The starting design was a 93-residue minibinder against a peptidase M10 metallopeptidase domain-containing protein from Myxococcota. It sat with one strand paired along the edge of a target sheet, while its helices covered a neighbouring surface. All structures and binding effects described here were computed, not measured.

Target sequence: MTVFNAVIRRWFAWLVAALVVCSAGVAEASSGHKVPDLRQDPTKSTRSRAATIKIPLTVHIAASEEHPLATLRRLEQAIERANEALRPFQIEVVIHEIRQMPEGFGSITRRRDRRRIAQYAPTDGSVHVFMVDNLELRGGRRGDRSVRGLHWRYRGVLKRLRQREYVVVSGDAPATTLVHEIGHLFGLPHHDGEQNLMCSCRRGPLQIFTSGQGQTIRRGAAAFVGR

Starting binder: SQNSATINIGGETIHLEFKNEKDLTPEERERRKQRVKSPPKERRVNFKFMFQRLANLLAKLAALLKGGTKAERRKTIRQIIQIIKDIQEYAAD

The predicted pose of the binder on its target:
């Protein structure tokens, strides 16, 4: 009773101040670039050097055992690494929104889990990214195996899953995992070269996309944001 | 060596990357612990998320006062304290 009231009262000032800052910042920072603004740029397809394709991300935090700030810092590092790899191809990922998942989504291990989180990834013009604590493939041919990242896509007949896709990054994944899964989302296959971002091999020095891979992602990103 | 799989089942396509023995070097692990100063628009999105989490935890605690266990209430209070600390730390940069 008294402890609960004290906690709420102490944080009202913080809540009010943060809401004012968030409201002003959200309006000023303008989420107008979250979805492509095609209205004033009919020459977007004319190969202008000034045109950078911005891919909006909707990030879902399902990591329940980590401090939220630590997860946000890991996300920021993954974004930085993704943009290092994508910038040569005039592509940038940007955070459109960060959402908190309900309890029970910190561990994704079975097909049912992957289908359940798909319900939080509607086709809304953003790439859906799930940050989880634990990611596994259970019941596989080689037993249960830990997974660092995955890309999931549905093209079947179930209405509730129609056209949905997303990527998942585990809590201990390397910073390159996010951009690797985004590569799959835009149609890149696996690659065996140790310096290639689509290699699932052990970490080497700097991994990159080839020119052809970058052009494939750029075409996919342009189509994605033009929807 | 290659540690990936592609699975097609029931209209689902899944590209999986299995964990490697040394996914993070010691340098990469240390880099993940460092603070990164966020750009202004990412700060707004980050603050919005943290305050939404605080609001959700407060609503959860209110519901637990009516029908939750003492352990559930204590856990939720710890989570509220932690998100408050995170907000204070982030505000300070």

The binder's second strand and flanking loops, from Gly11 to Lys19, made backbone hydrogen bonds along the target's Ser146 to Arg155. Its second and third helices lay around the target's Pro68, Leu69 and Leu72. Each candidate was made from the best design so far, called the parent, and compared with it.

## Candidate 1: positions 20, 32 and 51

Asn20Phe, Arg32Glu and Phe51Ile came together. Asn20, in a loop, had touched the target's Arg202; Arg32, in the first helix, its Arg74 and the Gly171 backbone; and Phe51, in the second helix, its Leu15. The set was predicted to impair binding severely. No reliable pose emerged, so no replacement could be singled out.

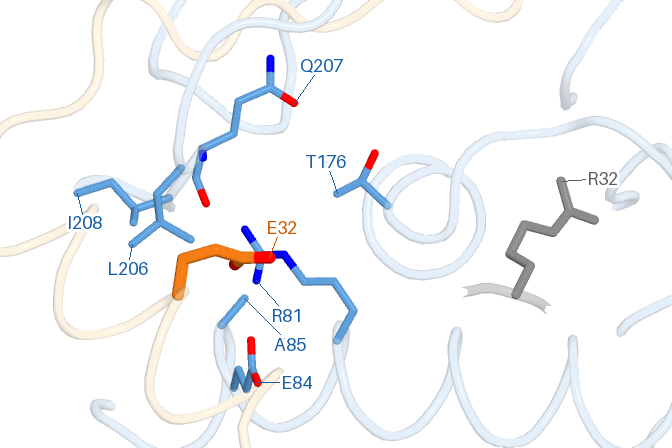
Arg32Glu overlaid on the parent's pose near target Arg81 and Glu84, with the old side chain gray, the new one orange and target residues blue. Dashes in these pictures mark polar contacts in a single prediction; the description keeps to bonds found in a majority of the models.

## Candidate 2: positions 16, 19 and 86

Leu16Met changed a strand residue lying against the target's Leu137, Val147 and Leu150. Lys19Arg altered a salt-bridge partner of target Asp172, and Asp86Phe replaced a third-helix residue hydrogen-bonded to the target's Leu69 backbone. By the model, this candidate was far less likely to bind. Its placement was uncertain, though phenylalanine could not have kept the aspartate's side-chain hydrogen bond.

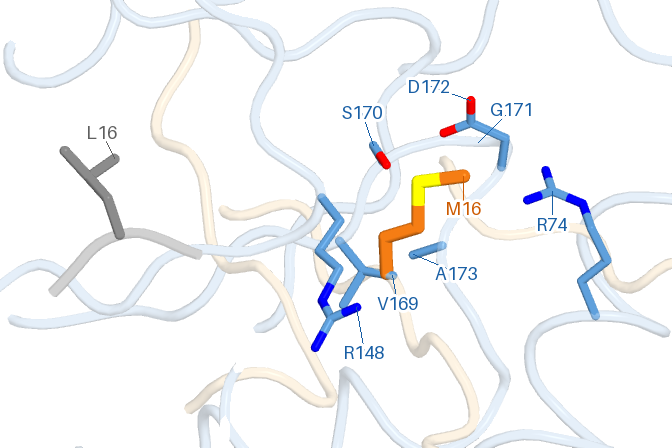
Leu16Met overlaid on the parent's pose, with target Arg148, Ser170 and Asp172.

## Candidate 3: position 35

Arg35Asn replaced a loop arginine that rested against the target's Arg73. The replacement was predicted to improve binding, and it was carried forward. Asn35 made no lasting target contact, so the gain probably came from relieving repulsion between positive charges. Elsewhere, binder Ser4 gained a hydrogen bond to target Ser200.

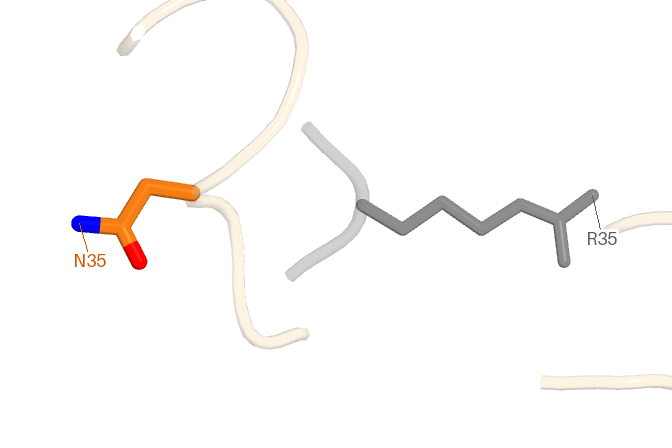
Arg35Asn, with the old binder overlaid on the new pose and no target residue close enough to draw.

## Candidate 4: positions 12 and 23

Glu12Met was paired with Asp23Glu. On the strand, Glu12 had formed salt bridges with the target's Arg111 and Arg115 and a hydrogen bond with its Trp152; in a loop, Asp23 had paired with target Arg148. Predicted binding suffered badly, and the model could not place the binder with confidence. Losing the charge at position 12 was a plausible cause, although the longer acid at 23 may have contributed.

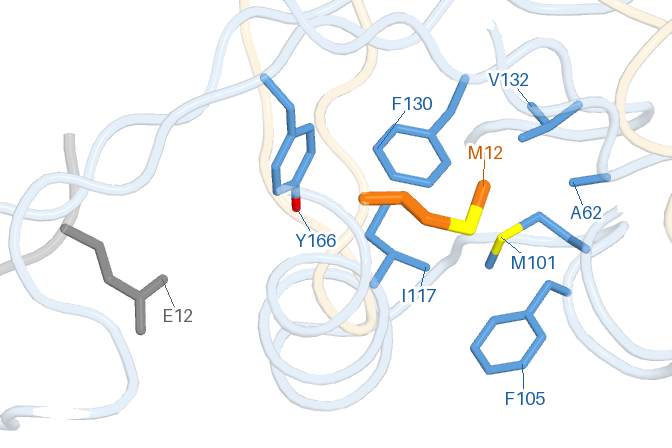
Glu12Met overlaid on the parent's pose, with target Met101, Phe105 and Ile117.

## Candidate 5: positions 12, 51 and 54

Glu12Arg reversed the charge facing the target's Arg111 and Arg115. In the second helix, Phe51Trp and Leu54Trp enlarged residues touching target Cys22 and Leu15, respectively. The model made binding much less likely and offered no dependable pose. An arginine among arginines should be repelled, but the bulky tryptophans could also have been responsible.

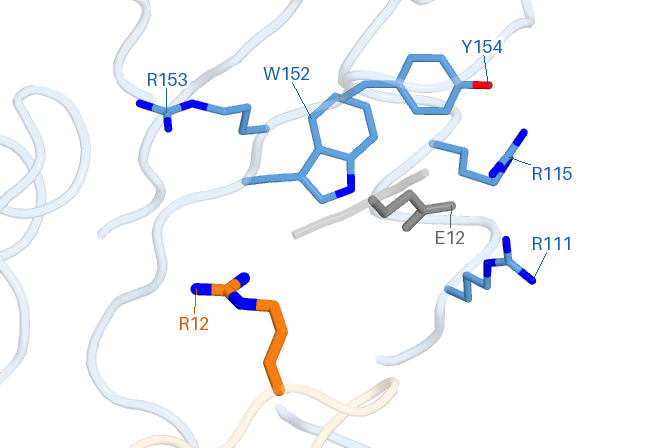
Glu12Arg overlaid on the parent's pose, with target Arg111, Arg115 and Trp152.

## Candidate 6: positions 25 and 42

Thr25Glu changed a loop residue with no steady partner, and Glu42Arg a second-helix residue touching the target's Ile95. Together they were predicted to improve binding, and this candidate became the parent. Glu25 formed a salt bridge with target Arg202, while Arg42 formed one with target Glu76 and still touched Ile95. Matching the local charges probably helped, though the two contributions could not be separated.

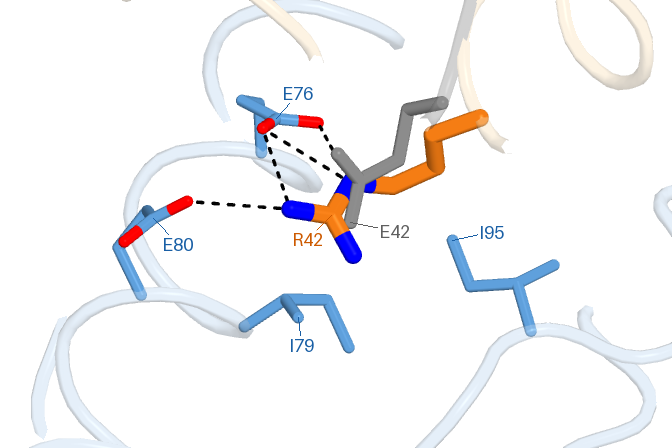
Glu42Arg with target Glu76, Ile79, Glu80 and Ile95.

## Candidate 7: positions 18 and 49

Phe18Val and Phe49Leu each removed an aromatic ring. Phe18, on the strand, had lain against the target's Leu137, Arg145 and Val147; Phe49, in the second helix, against its Ile61, Leu72 and Ile98 to Gln100. The pair was predicted to impair binding greatly, leaving no trustworthy pose. The smaller side chains may have underfilled either site, or both.

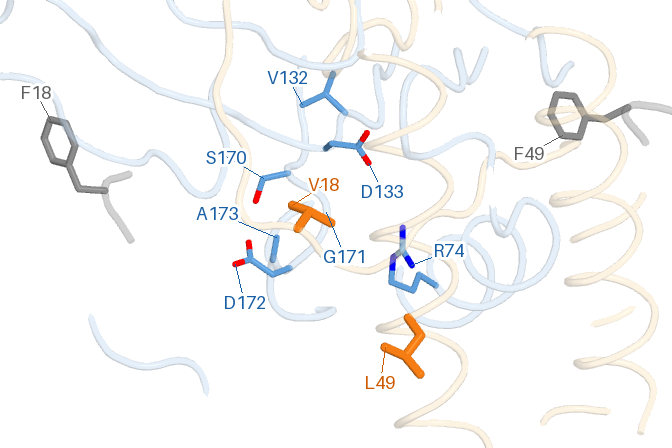
Phe49Leu and Phe18Val overlaid on the parent's pose, with target Arg74, Val132 and Asp172.

## Candidate 8: positions 11, 81 and 90

Gly11Thr added a side chain to a loop residue whose backbone bonded to the target's Arg155. In the third helix, Ile81Arg and Tyr90Trp changed residues touching target Trp11 and Leu69, respectively. This candidate was far less likely to bind, by the model. Thr11 gained contacts with target Tyr154 and Gly156, and Trp90 stayed on Leu69, but Arg81 found no steady partner. Binder Glu12 also lost its packing against target Arg111 and Tyr154, so a disturbed strand or the lost isoleucine contact may have outweighed the gains.

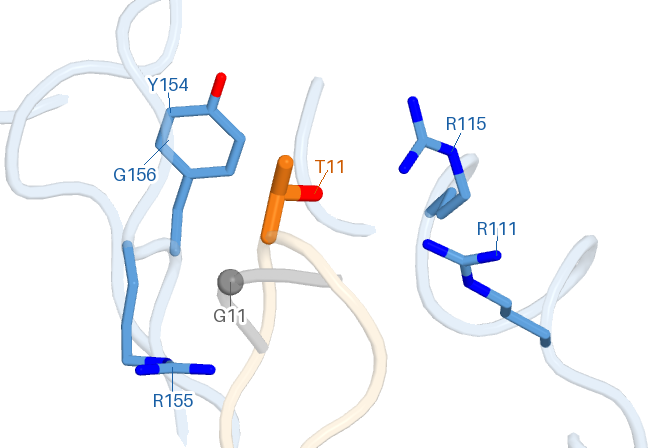
Gly11Thr with target Tyr154, Arg155 and Gly156.

## Candidate 9: position 54

Leu54Arg put a charge where the second helix had touched the target's Leu15. This single replacement was predicted to impair binding sharply, and no convincing pose remained. Arginine probably suited this nonpolar spot poorly, or it may have unsettled the binder's own fold.

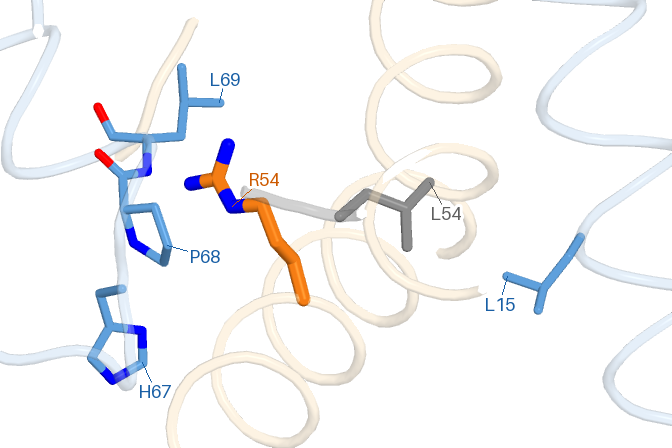
Leu54Arg overlaid on the parent's pose, with target Leu15, His67, Pro68 and Leu69.

## Candidate 10: position 17

Glu17Tyr replaced a strand residue that formed salt bridges with the target's Arg148 and Arg203 and a hydrogen bond with its His180, while lying near its like-charged Glu181. By the model, binding became much less likely. Tyr17 kept the backbone pairing and touched target His180 and Ser200, but the salt bridges vanished and the pose shifted. The acid's attractions apparently mattered more than any repulsion from Glu181, and the ring may also have been too bulky.

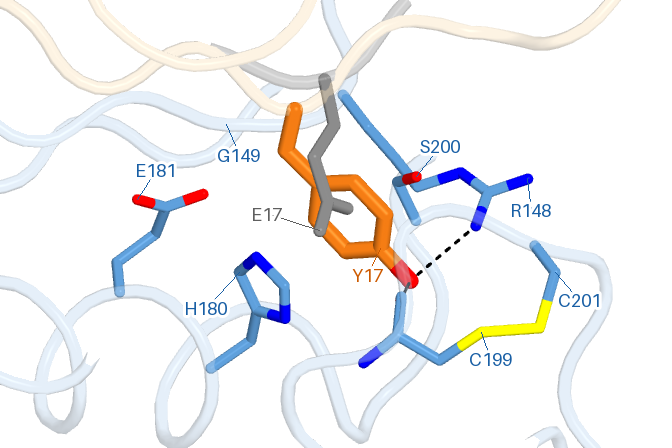
Glu17Tyr with target Arg148, His180, Glu181 and Ser200.

## Candidate 11: positions 45 and 49

Val45Asn changed a second-helix residue touching the target's Ile98, and Phe49Tyr added a hydroxyl to the ring beside target Ile61 and Leu72. Predicted binding was essentially unchanged, and the parent stayed. Tyr49 kept the phenylalanine's partners, while Asn45 only grazed target Ile95 and Ile98. The site seemed to accept either ring, although small opposing effects could have cancelled.

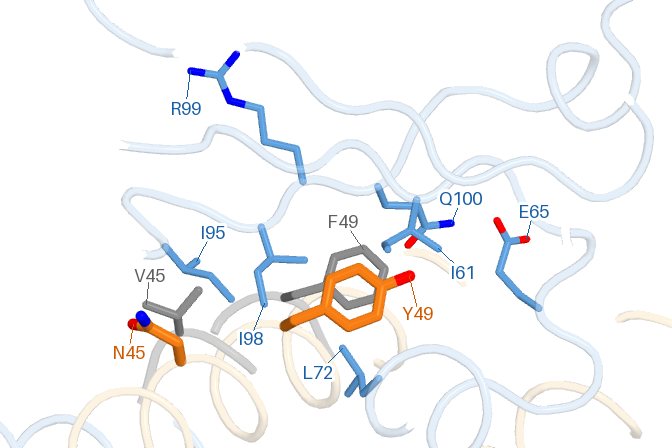
Phe49Tyr and Val45Asn with target Ile61, Leu72, Ile95 and Ile98.

## Candidate 12: positions 15, 18 and 49

His15Val replaced a strand residue that hydrogen-bonded to the target's His151 and touched its His184. Phe18Trp enlarged the ring beside target Leu137, and Phe49Leu removed the one beside target Leu72. The model predicted a large loss of binding and did not settle on a pose. Valine could not supply the histidine's side-chain hydrogen bond, but either ring change might have mattered as much.

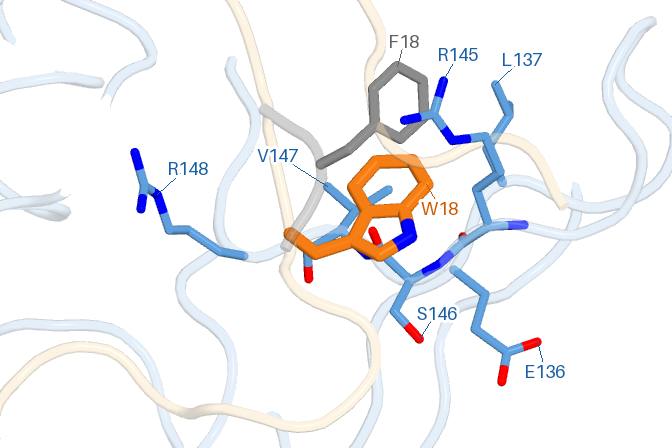
Phe18Trp overlaid on the parent's pose, with target Leu137, Arg145 and Val147.

## Candidate 13: positions 14 and 89

Ile14Thr shortened a strand residue lying against the target's Arg114 and Trp152. Glu89Thr removed a third-helix acid that touched target Leu69 and paired with target Arg73. The candidate was less likely to bind, by the model. Thr14 touched only target Leu150, and Thr89 kept Leu69 without the salt bridge. Reduced nonpolar contact, the lost charge pair, or both probably accounted for the decline.

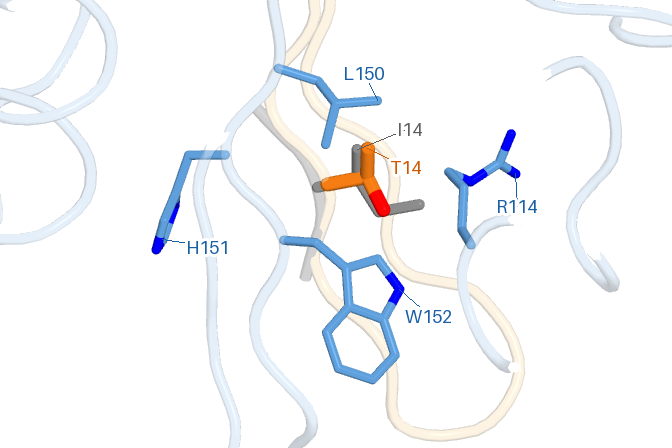
Ile14Thr with target Arg114, Leu150 and Trp152.

## Candidate 14: positions 13, 49 and 86

Thr13Trp enlarged a strand residue paired through its backbone with the target's Arg153. Phe49Leu again removed the ring beside target Leu72, and Asp86Ile removed the acid bonded to the target's Leu69 backbone. These replacements were predicted to impair binding heavily, and the pose was unresolved. Every candidate carrying Leu49 had fared badly, which cast suspicion on it, but it was never tested alone.

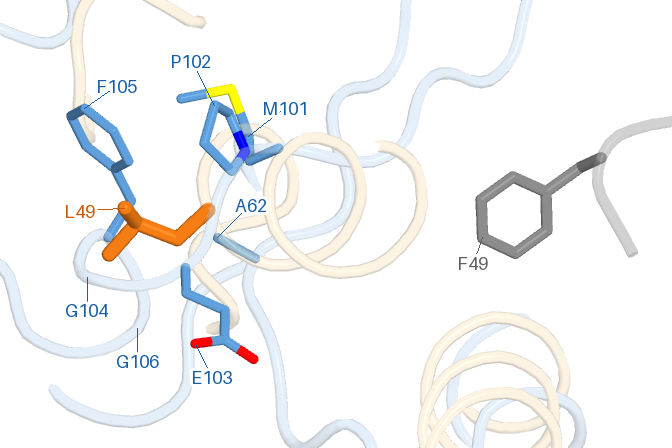
Phe49Leu overlaid on the parent's pose, with target Met101, Glu103 and Phe105.

## Candidate 15: positions 16, 32 and 36

Leu16Ala trimmed the strand residue touching the target's Leu137, Val147 and Leu150. Arg32Asp reversed a first-helix charge near target Arg74, at a residue bonded to the backbone of target Asp172 and Ala173. Val36Pro changed a loop residue touching target Glu76. The model favored binding more than for the parent, and all three were kept.

Ala16 touched only Leu137, Asp32 hydrogen-bonded to the target's Ala175 backbone, and Pro36 lay against target Glu76 and Gln77. Relieved repulsion or a stiffer loop may have helped. Yet Arg32Glu had belonged to a set that fared badly, so an acid here was no guarantee.

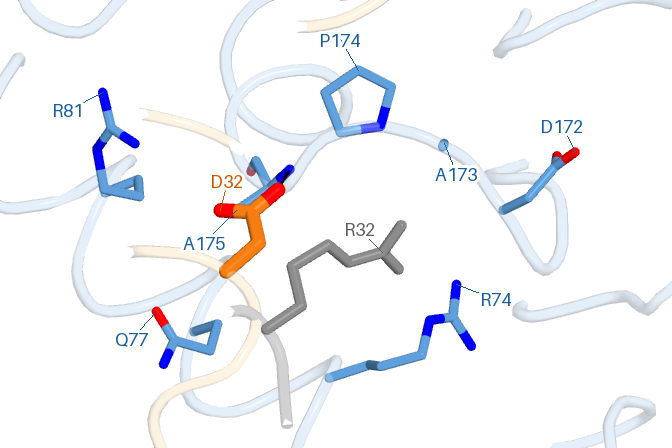
Arg32Asp with target Arg74, Gln77, Arg81 and Ala175.

## The resulting design

Candidate 15 was the best overall, carrying Leu16Ala, Thr25Glu, Arg32Asp, Arg35Asn, Val36Pro and Glu42Arg. It was predicted to be far more likely to bind than the starting design, with a confidently modelled interface.

Final binder: SQNSATINIGGETIHAEFKNEKDLEPEERERDKQNPKSPPKRRRVNFKFMFQRLANLLAKLAALLKGGTKAERRKTIRQIIQIIKDIQEYAAD

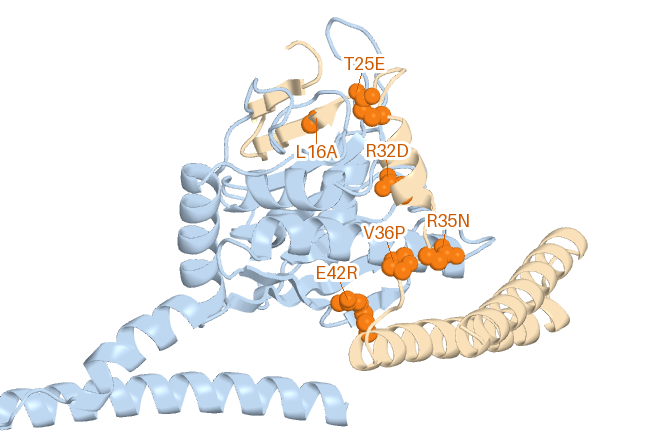
The final complex, with the target pale blue, the binder pale orange and side chains differing from the start as orange spheres.

## What this target wanted

The predictions favored a strand paired with the target's sheet and carrying acids toward its arginines. Binder Glu17 had the most direct support, while the case for Glu12 rested on grouped replacements. Grouped results also favored keeping binder Ile14, His15 and Phe18, whereas position 16 could be as small as alanine.

On the helices, the predictions favored an aromatic ring at binder position 49, leucine at 54, and acids at 86 and 89 facing the target's Leu69 backbone and Arg73. Charge matching appeared useful around these anchors, with binder Glu25 opposite target Arg202 and binder Arg42 opposite target Glu76. The clearest things to avoid were arginine at 35 beside the target's Arg73, arginine at the nonpolar position 54, and a neutral ring in place of the acid at 17.